The target was a DUF1311 domain-containing protein from Rhizobiaceae.

Target sequence: MSESTAATRALIFALLAAPLLAGAQTAHAASFDCNKPDLAADEQAICQTPALNDMDVKMVTTFDLLSGLLAMGARGSLQDQQIAWLTKRGECGADLDCLTTAYVARMADLAKVYDGLQRPQ

Starting nanobody, numbered sequentially along the chain: EVQLVESGGGLVQAGGSLRLSCAASGSISDRLLMRWYRQAPGKQRELVASIINTGDTKYVDSVKGRFTISRDNAENTLYLQMNSLKPEDTAVYYCWDNLSYTGRDTYWGQGTQVTVSS

Predicted structure:
């Protein structure tokens, strides 16, 4: 009976539709996964705002590099400050001015830590 | 795989109390930051309280003095003690955790309903 014709058409449509859905393989614009369902309000705002995306990637990159360069005690302080900062970012929710201020302030603090490393002994 | 399971929600009269629990798979001591969020119908999921790995806590103004977040590392459980409940506290309450310093390793629970009748 009607075997392969309907299945073939369904497979063709599925293949054509699948590339469009799979084509949503968007680059992760932030350092975290923007494709997760149920993003928190601050995360969603960061993912939807290119300037905040860029700041997040820069902040994470700077934090990771400094973590690798610091001695144990200074690294622990940097880590504690980072968790406190994430708490403040969460309090911003989707407020873009609050989020921008938080990232600018964090980058200034990280730059101060880096400046402490640049001076030769 | 990280899993978070909330419990302890229900129907309560205004002025009453509830204690929410969030059981975490694996060791809770690996969680650097944990939070309770809530979502009322038609609204965004909003922060309620946070606790960091060193024990420091933060609360939104509307719940300060009424709600207490705590964690029990031996039981791998996060708690929210809710006292003096108001109808405005009616929402689905969600547990959230973060295992990374940069916020890239985060997970949600499924939520538990809290309903406060006047």
């Amino acid at each position: 009976m009607s075997e392969s014709t309907a299945a073939t058409r369904a497979l063709i449509f599925a293949l054509l539709a699948a590339p469009l859905l799979a084509g949503a393989q968007t680059a992760h614009a932030a350092s975290f996964d923007c494709n997760k369902p149920d993003l928190a309000a601050d995360e969603q705002a960061i993912c939807q705002t290119p300037a905040l995306n860029d700041m997040d990637v820069k902040m994470v990159t700077t934090f990771d590099l400094l973590s690798g360069l610091l001695a144990m005690g200074a690294r622990g302080s940097l880590q504690d400050q980072q968790i406190a900062w994430l708490t403040k970012r969460g309090e911003c929710g989707a407020d873009l001015d609050c989020l921008t201020t938080a990232y600018v302030a964090r980058m200034a603090d990280l730059a101060k830590v880096y400046d402490g490393l640049q001076r030769p002994q | 795989e990280v899993q978070l399971v909330e419990s302890g929600g229900g129907l309560v009269q205004a002025g009453g109390s509830l204690r929410l629990s969030c059981a975490a798979s694996g060791s809770i001591s690996d969680r650097l930051l944990m939070r309770w969020y809530r979502q009322a119908p038609g609204k965004q999921r909003e922060l309620v309280a946070s606790i960091i790995n060193t024990g420091d806590t933060k609360y939104v103004d509307s719940v300060k003095g009424r709600f207490t977040i705590s964690r029990d590392n031996a039981e791998n459980t996060l708690y929210l003690q809710m006292n003096s409940l108001k109808p405005e506290d009616t929402a689905v309450y969600y547990c959230w955790d973060n295992l990374s310093y940069t916020g890239r390793d985060t997970y949600w629970g499924q939520g538990t309903q809290v309903t406060v009748s006047s």

All structures here were predicted, and each effect on binding is a computational judgment of the modelled interface, not a measurement.

## Variant 1: Ser50 to Asp

Mutating Ser50 to Asp in the binder's CDR2 gave a variant that scored far below the starting design, the first incumbent. The serine had only grazed target Thr87, and with aspartate the complex could not be modelled reliably. A larger, charged group may have been hard to accommodate there.

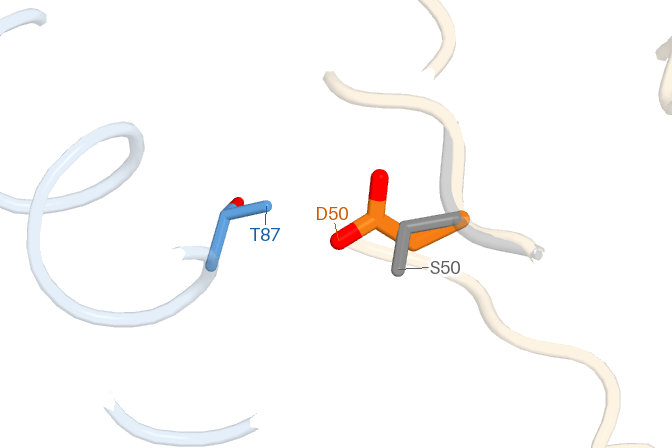
Ser50 to Asp near target Thr87, laid onto the earlier pose, with the old side chain gray, the new one orange and target residues blue. Here and below, any dashes link polar atoms that lie close in one sampled model; the text counts only contacts that most of the models share.

## Variant 2: Asn53 to Arg

Asn53 to Arg, also in CDR2, scored below the incumbent. The asparagine had made marginal contact with target Ile83. The variant had no dependable placement on the target, so it is only an inference that a long cation suited this hydrophobic neighbor poorly.

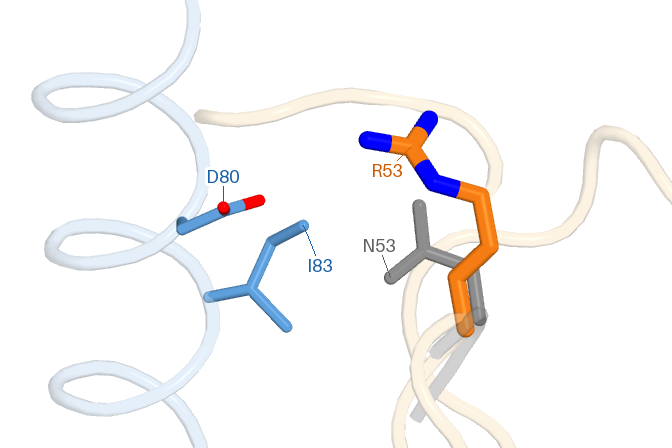
Asn53 to Arg, with target Asp80 and Ile83.

## Variant 3: Tyr101 to Trp

With Tyr101 mutated to Trp in CDR3, the design scored far below the incumbent. The tyrosine had rested against target Phe63, Gln79 and Ile83, hydrogen bonded to Gln79, and used its backbone to bond to Gln82. Tryptophan left the binding geometry uncertain. It is aromatic too, but its wider ring and lack of a hydroxyl probably spoiled a specific fit.

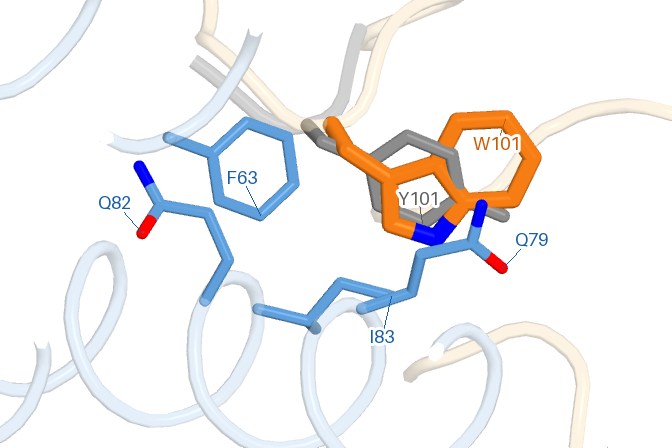
Tyr101 to Trp among target Phe63, Gln79, Gln82 and Ile83.

## Variant 4: Lys58 to Arg

The CDR2 mutation Lys58 to Arg scored far above the incumbent and was carried forward. Lysine had lain against target Thr87. Arginine kept that contact and also reached target Glu91, forming a salt bridge. Both residues are positive, so the gain likely came from arginine's reach and its flat guanidinium group, which pairs well with a carboxylate.

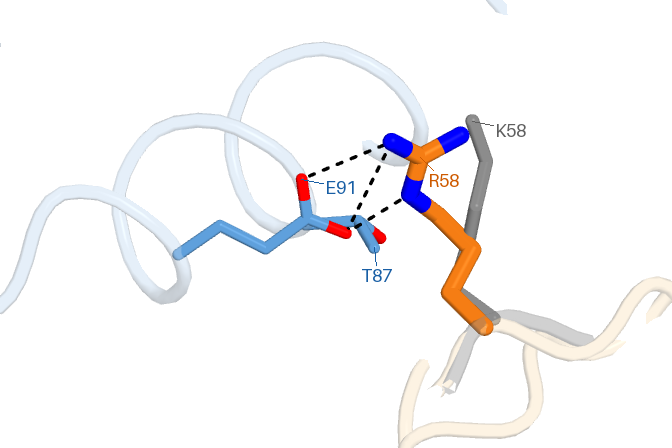
Lys58 to Arg beside target Thr87 and Glu91.

## Variant 5: Met34 to Ser

Met34 to Ser, in CDR1, scored above the incumbent and took its place. Neither residue touched the target consistently, and binder Arg58 even lost its contact with target Thr87. The contacts did not explain the gain, though an indirect effect on the loop was possible.

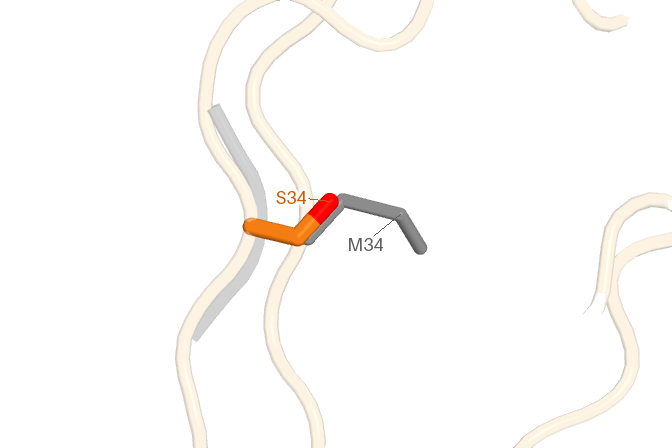
Met34 to Ser, with no target residue close enough to draw.

## Variant 6: Asp30 to Glu

Changing Asp30 to Glu in CDR1 left the design about level with the incumbent, which was retained. Neither side chain had a lasting partner on the target, so lengthening the acid presumably mattered little.

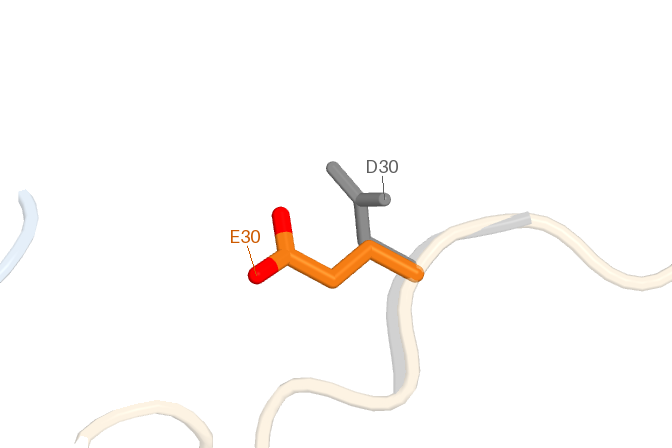
Asp30 to Glu, with no target residue in drawing range.

## Variant 7: Tyr101 to Lys

A variant carrying Tyr101 to Lys in CDR3 scored far below the incumbent. The tyrosine's contacts with target Phe63, Gln79, Gln82 and Ile83 gave way to an unreliable model. Lysine offers a flexible, charged chain in place of a flat ring. Together with the tryptophan result, this suggested that the site needed tyrosine's particular shape and polarity.

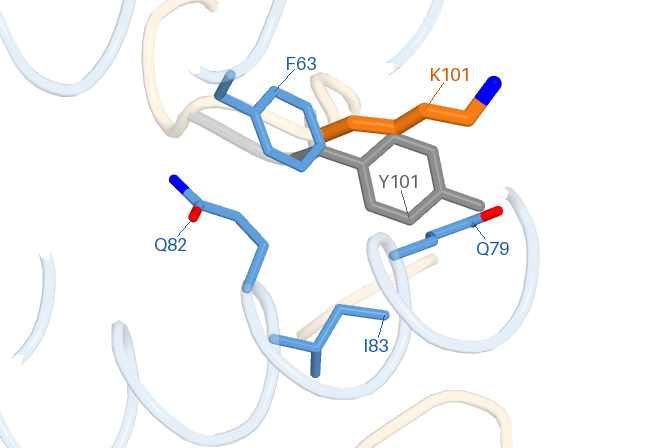
Tyr101 to Lys amid target Phe63, Gln79, Gln82 and Ile83.

## Variant 8: Arg58 to Lys

Arg58 to Lys, a reversion in CDR2 with Ser34 now present, scored below the incumbent. The salt bridge to target Glu91 disappeared, and lysine only brushed Thr87 and Glu91. Binder Tyr101 also lost its hydrogen bond to target Gln79. Positive charge alone was apparently not enough at this position.

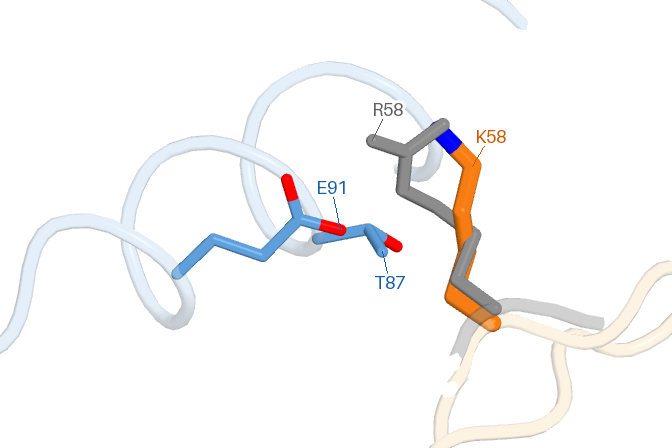
Arg58 to Lys next to target Thr87 and Glu91.

## Variant 9: Gly103 to Trp

Replacing Gly103 with Trp in CDR3 put the design far below the incumbent. The glycine had sat in light contact with target Phe32, Glu43 and Leu86, and no trustworthy complex emerged with tryptophan. There may have been no room for a side chain, or the loop may have needed glycine's backbone freedom.

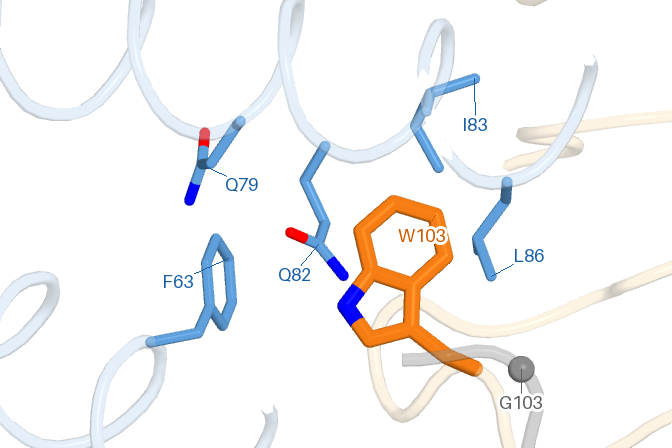
Gly103 to Trp, laid onto the earlier pose, with target Phe63, Gln79, Gln82, Ile83 and Leu86.

## Variant 10: Thr102 to Arg

Thr102 to Arg in CDR3 scored far below the incumbent. Threonine had nestled against target Val60 and Phe63. Arginine kept Val60 and formed a salt bridge with target Asp64, but gave up Phe63. Elsewhere, binder Arg58 regained target Thr87, while binder Tyr101 lost its hydrogen bond to target Gln79. The new ion pair seemingly could not repay the loss of a compact fit.

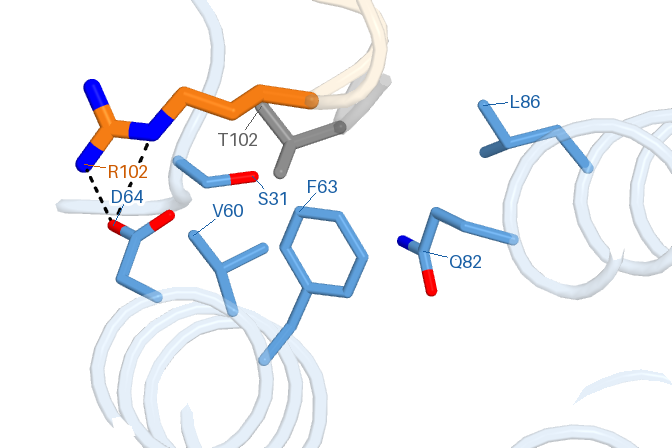
Thr102 to Arg, with target Ser31, Val60, Phe63, Asp64, Gln82 and Leu86.

## Variant 11: Gly103 to Arg

When Gly103 in CDR3 became Arg, the variant scored far below the incumbent. Glycine's faint contacts had included target Glu43, a conceivable partner for arginine, yet the prediction settled on no credible arrangement. Since an aromatic and a charged residue both fared badly, size or backbone geometry was the likelier obstacle.

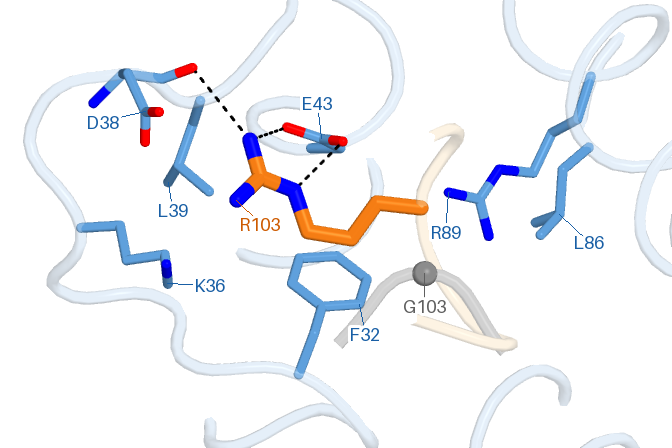
Gly103 to Arg, with target Phe32, Lys36, Asp38, Leu39, Glu43, Leu86 and Arg89.

## Variant 12: Arg35 to Lys

The variant with Arg35 to Lys in CDR1 scored below the incumbent. Arginine had hydrogen bonded to the backbone of target Leu86, whereas lysine merely skimmed target Gly90. The shorter side chain probably could not present a donor to that backbone carbonyl.

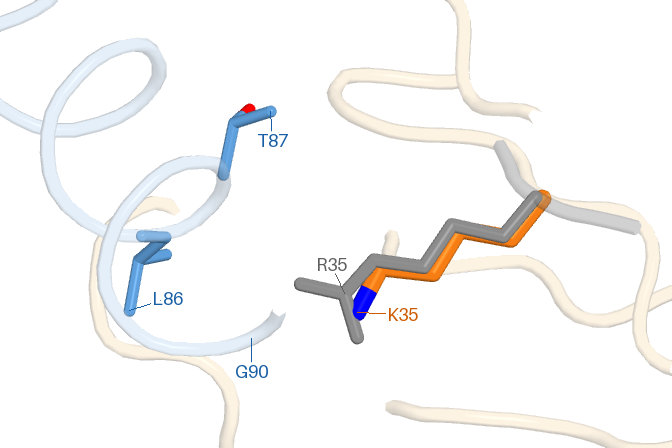
Arg35 to Lys near target Leu86, Thr87 and Gly90.

## Variant 13: Thr106 to Ala

Mutating Thr106 to Ala in CDR3 dropped the design far below the incumbent. Threonine had hydrogen bonded to target Lys36 through both backbone and side chain, and alanine kept only the backbone bond. Binder Trp108 gained packing against target Asp38, without making up the difference. The hydroxyl likely helped secure CDR3 to this target loop.

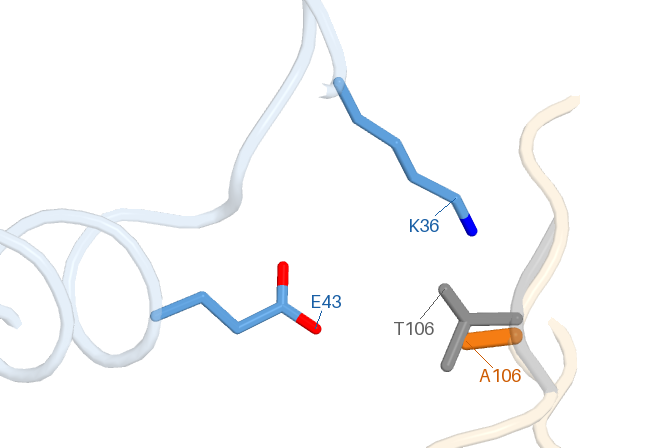
Thr106 to Ala, with target Lys36 and Glu43.

## Variant 14: Leu33 to Met

Leu33 to Met in CDR1 scored far below the incumbent. Leucine had leaned on target Leu86 and Thr87. Methionine kept both and added Ile83, and binder Arg58 regained Thr87. The contacts did not account for the drop, although a flexible, unbranched chain may have fitted less snugly.

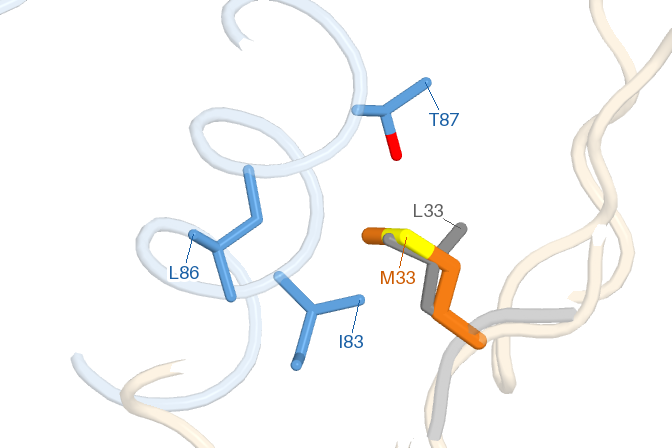
Leu33 to Met beside target Ile83, Leu86 and Thr87.

## Variant 15: Leu33 to Val

With Leu33 mutated to Val in CDR1, the design scored far below the incumbent. Valine lost target Leu86 and only grazed Ile83 and Thr87, though binder Arg58 recovered Thr87. As both a shorter and a longer hydrophobic residue scored poorly, leucine's shape seemed to matter.

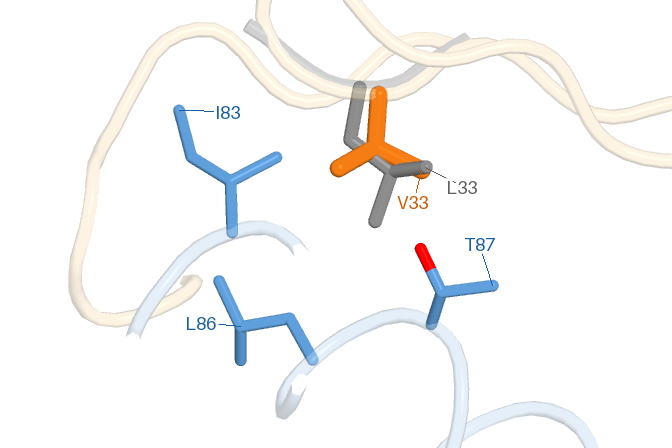
Leu33 to Val facing target Ile83, Leu86 and Thr87.

## Variant 16: Ser50 to Arg

Ser50 to Arg in CDR2 gave a variant scoring far below the incumbent. Where serine had hardly met target Thr87, arginine pressed against it and formed a salt bridge with Glu91. However, binder Arg35 lost its bond to the target Leu86 backbone, and binder Leu47 lost contact with target Glu91. Given the aspartate result, this position probably had little room for a larger residue of either charge.

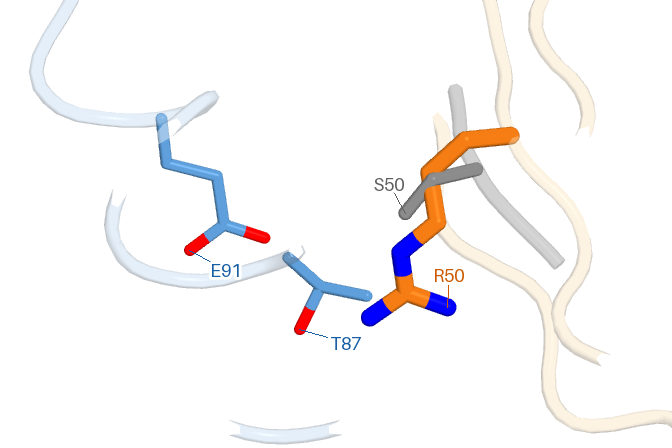
Ser50 to Arg near target Thr87 and Glu91.

## Variant 17: Ile52 to Thr

The CDR2 mutation Ile52 to Thr scored above the incumbent and was kept. Both residues lay against target Ile83, and binder Arg58 regained its contact with target Thr87. Threonine is branched like isoleucine but smaller and more polar, so it may have preserved the packing while letting nearby residues settle closer.

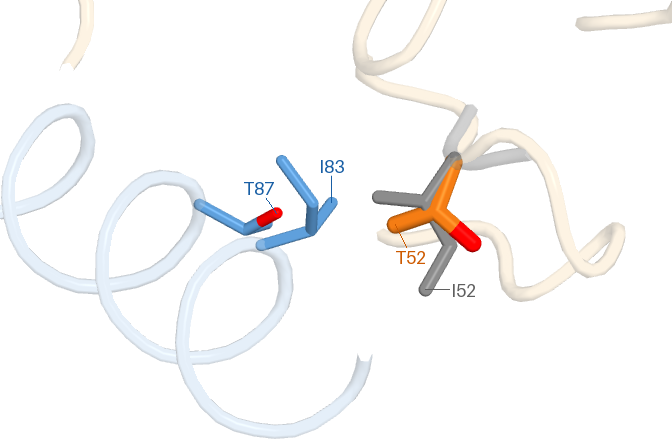
Ile52 to Thr beside target Ile83 and Thr87.

## What the predictions favor

The best design combined Lys58 to Arg, Met34 to Ser and Ile52 to Thr. It scored far above the start, and its interface was predicted with confidence.

Final sequence: EVQLVESGGGLVQAGGSLRLSCAASGSISDRLLSRWYRQAPGKQRELVASITNTGDTRYVDSVKGRFTISRDNAENTLYLQMNSLKPEDTAVYYCWDNLSYTGRDTYWGQGTQVTVSS

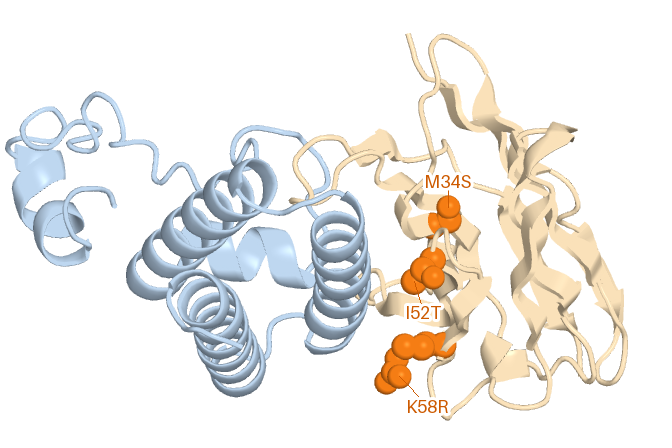
The whole final complex, with the target pale blue, the binder pale orange and side chains that differ from the start as orange spheres.

Along the target helix bearing Ile83, Leu86, Thr87 and Glu91, the predictions favored leucine at binder position 33 and threonine over isoleucine at 52. They preferred arginine to lysine at both 35 and 58, for a hydrogen bond to the Leu86 backbone and a salt bridge to Glu91, respectively. Serine at binder position 34 helped without a steady target contact.

In CDR3, they favored Tyr101 against target Phe63, Gln79 and Ile83, a compact Thr102 against target Val60 and Phe63, glycine at 103, and the Thr106 hydroxyl for target Lys36. Other modelled contacts persisted but were never tested by mutation: binder Arg104 with target Phe32 and Asp64, binder Leu32 with target Ile83, and the framework residues Tyr37, Leu47 and Trp108 with target Ala40, Glu91 and Asp38.

The predictions argued against larger, charged residues at binder positions 50, 53 and 102, bulk at 103, and even similar-looking substitutes for Leu33 or Tyr101. A new salt bridge was favored when it added to the existing fit, and disfavored when it came at the cost of established packing and hydrogen bonds.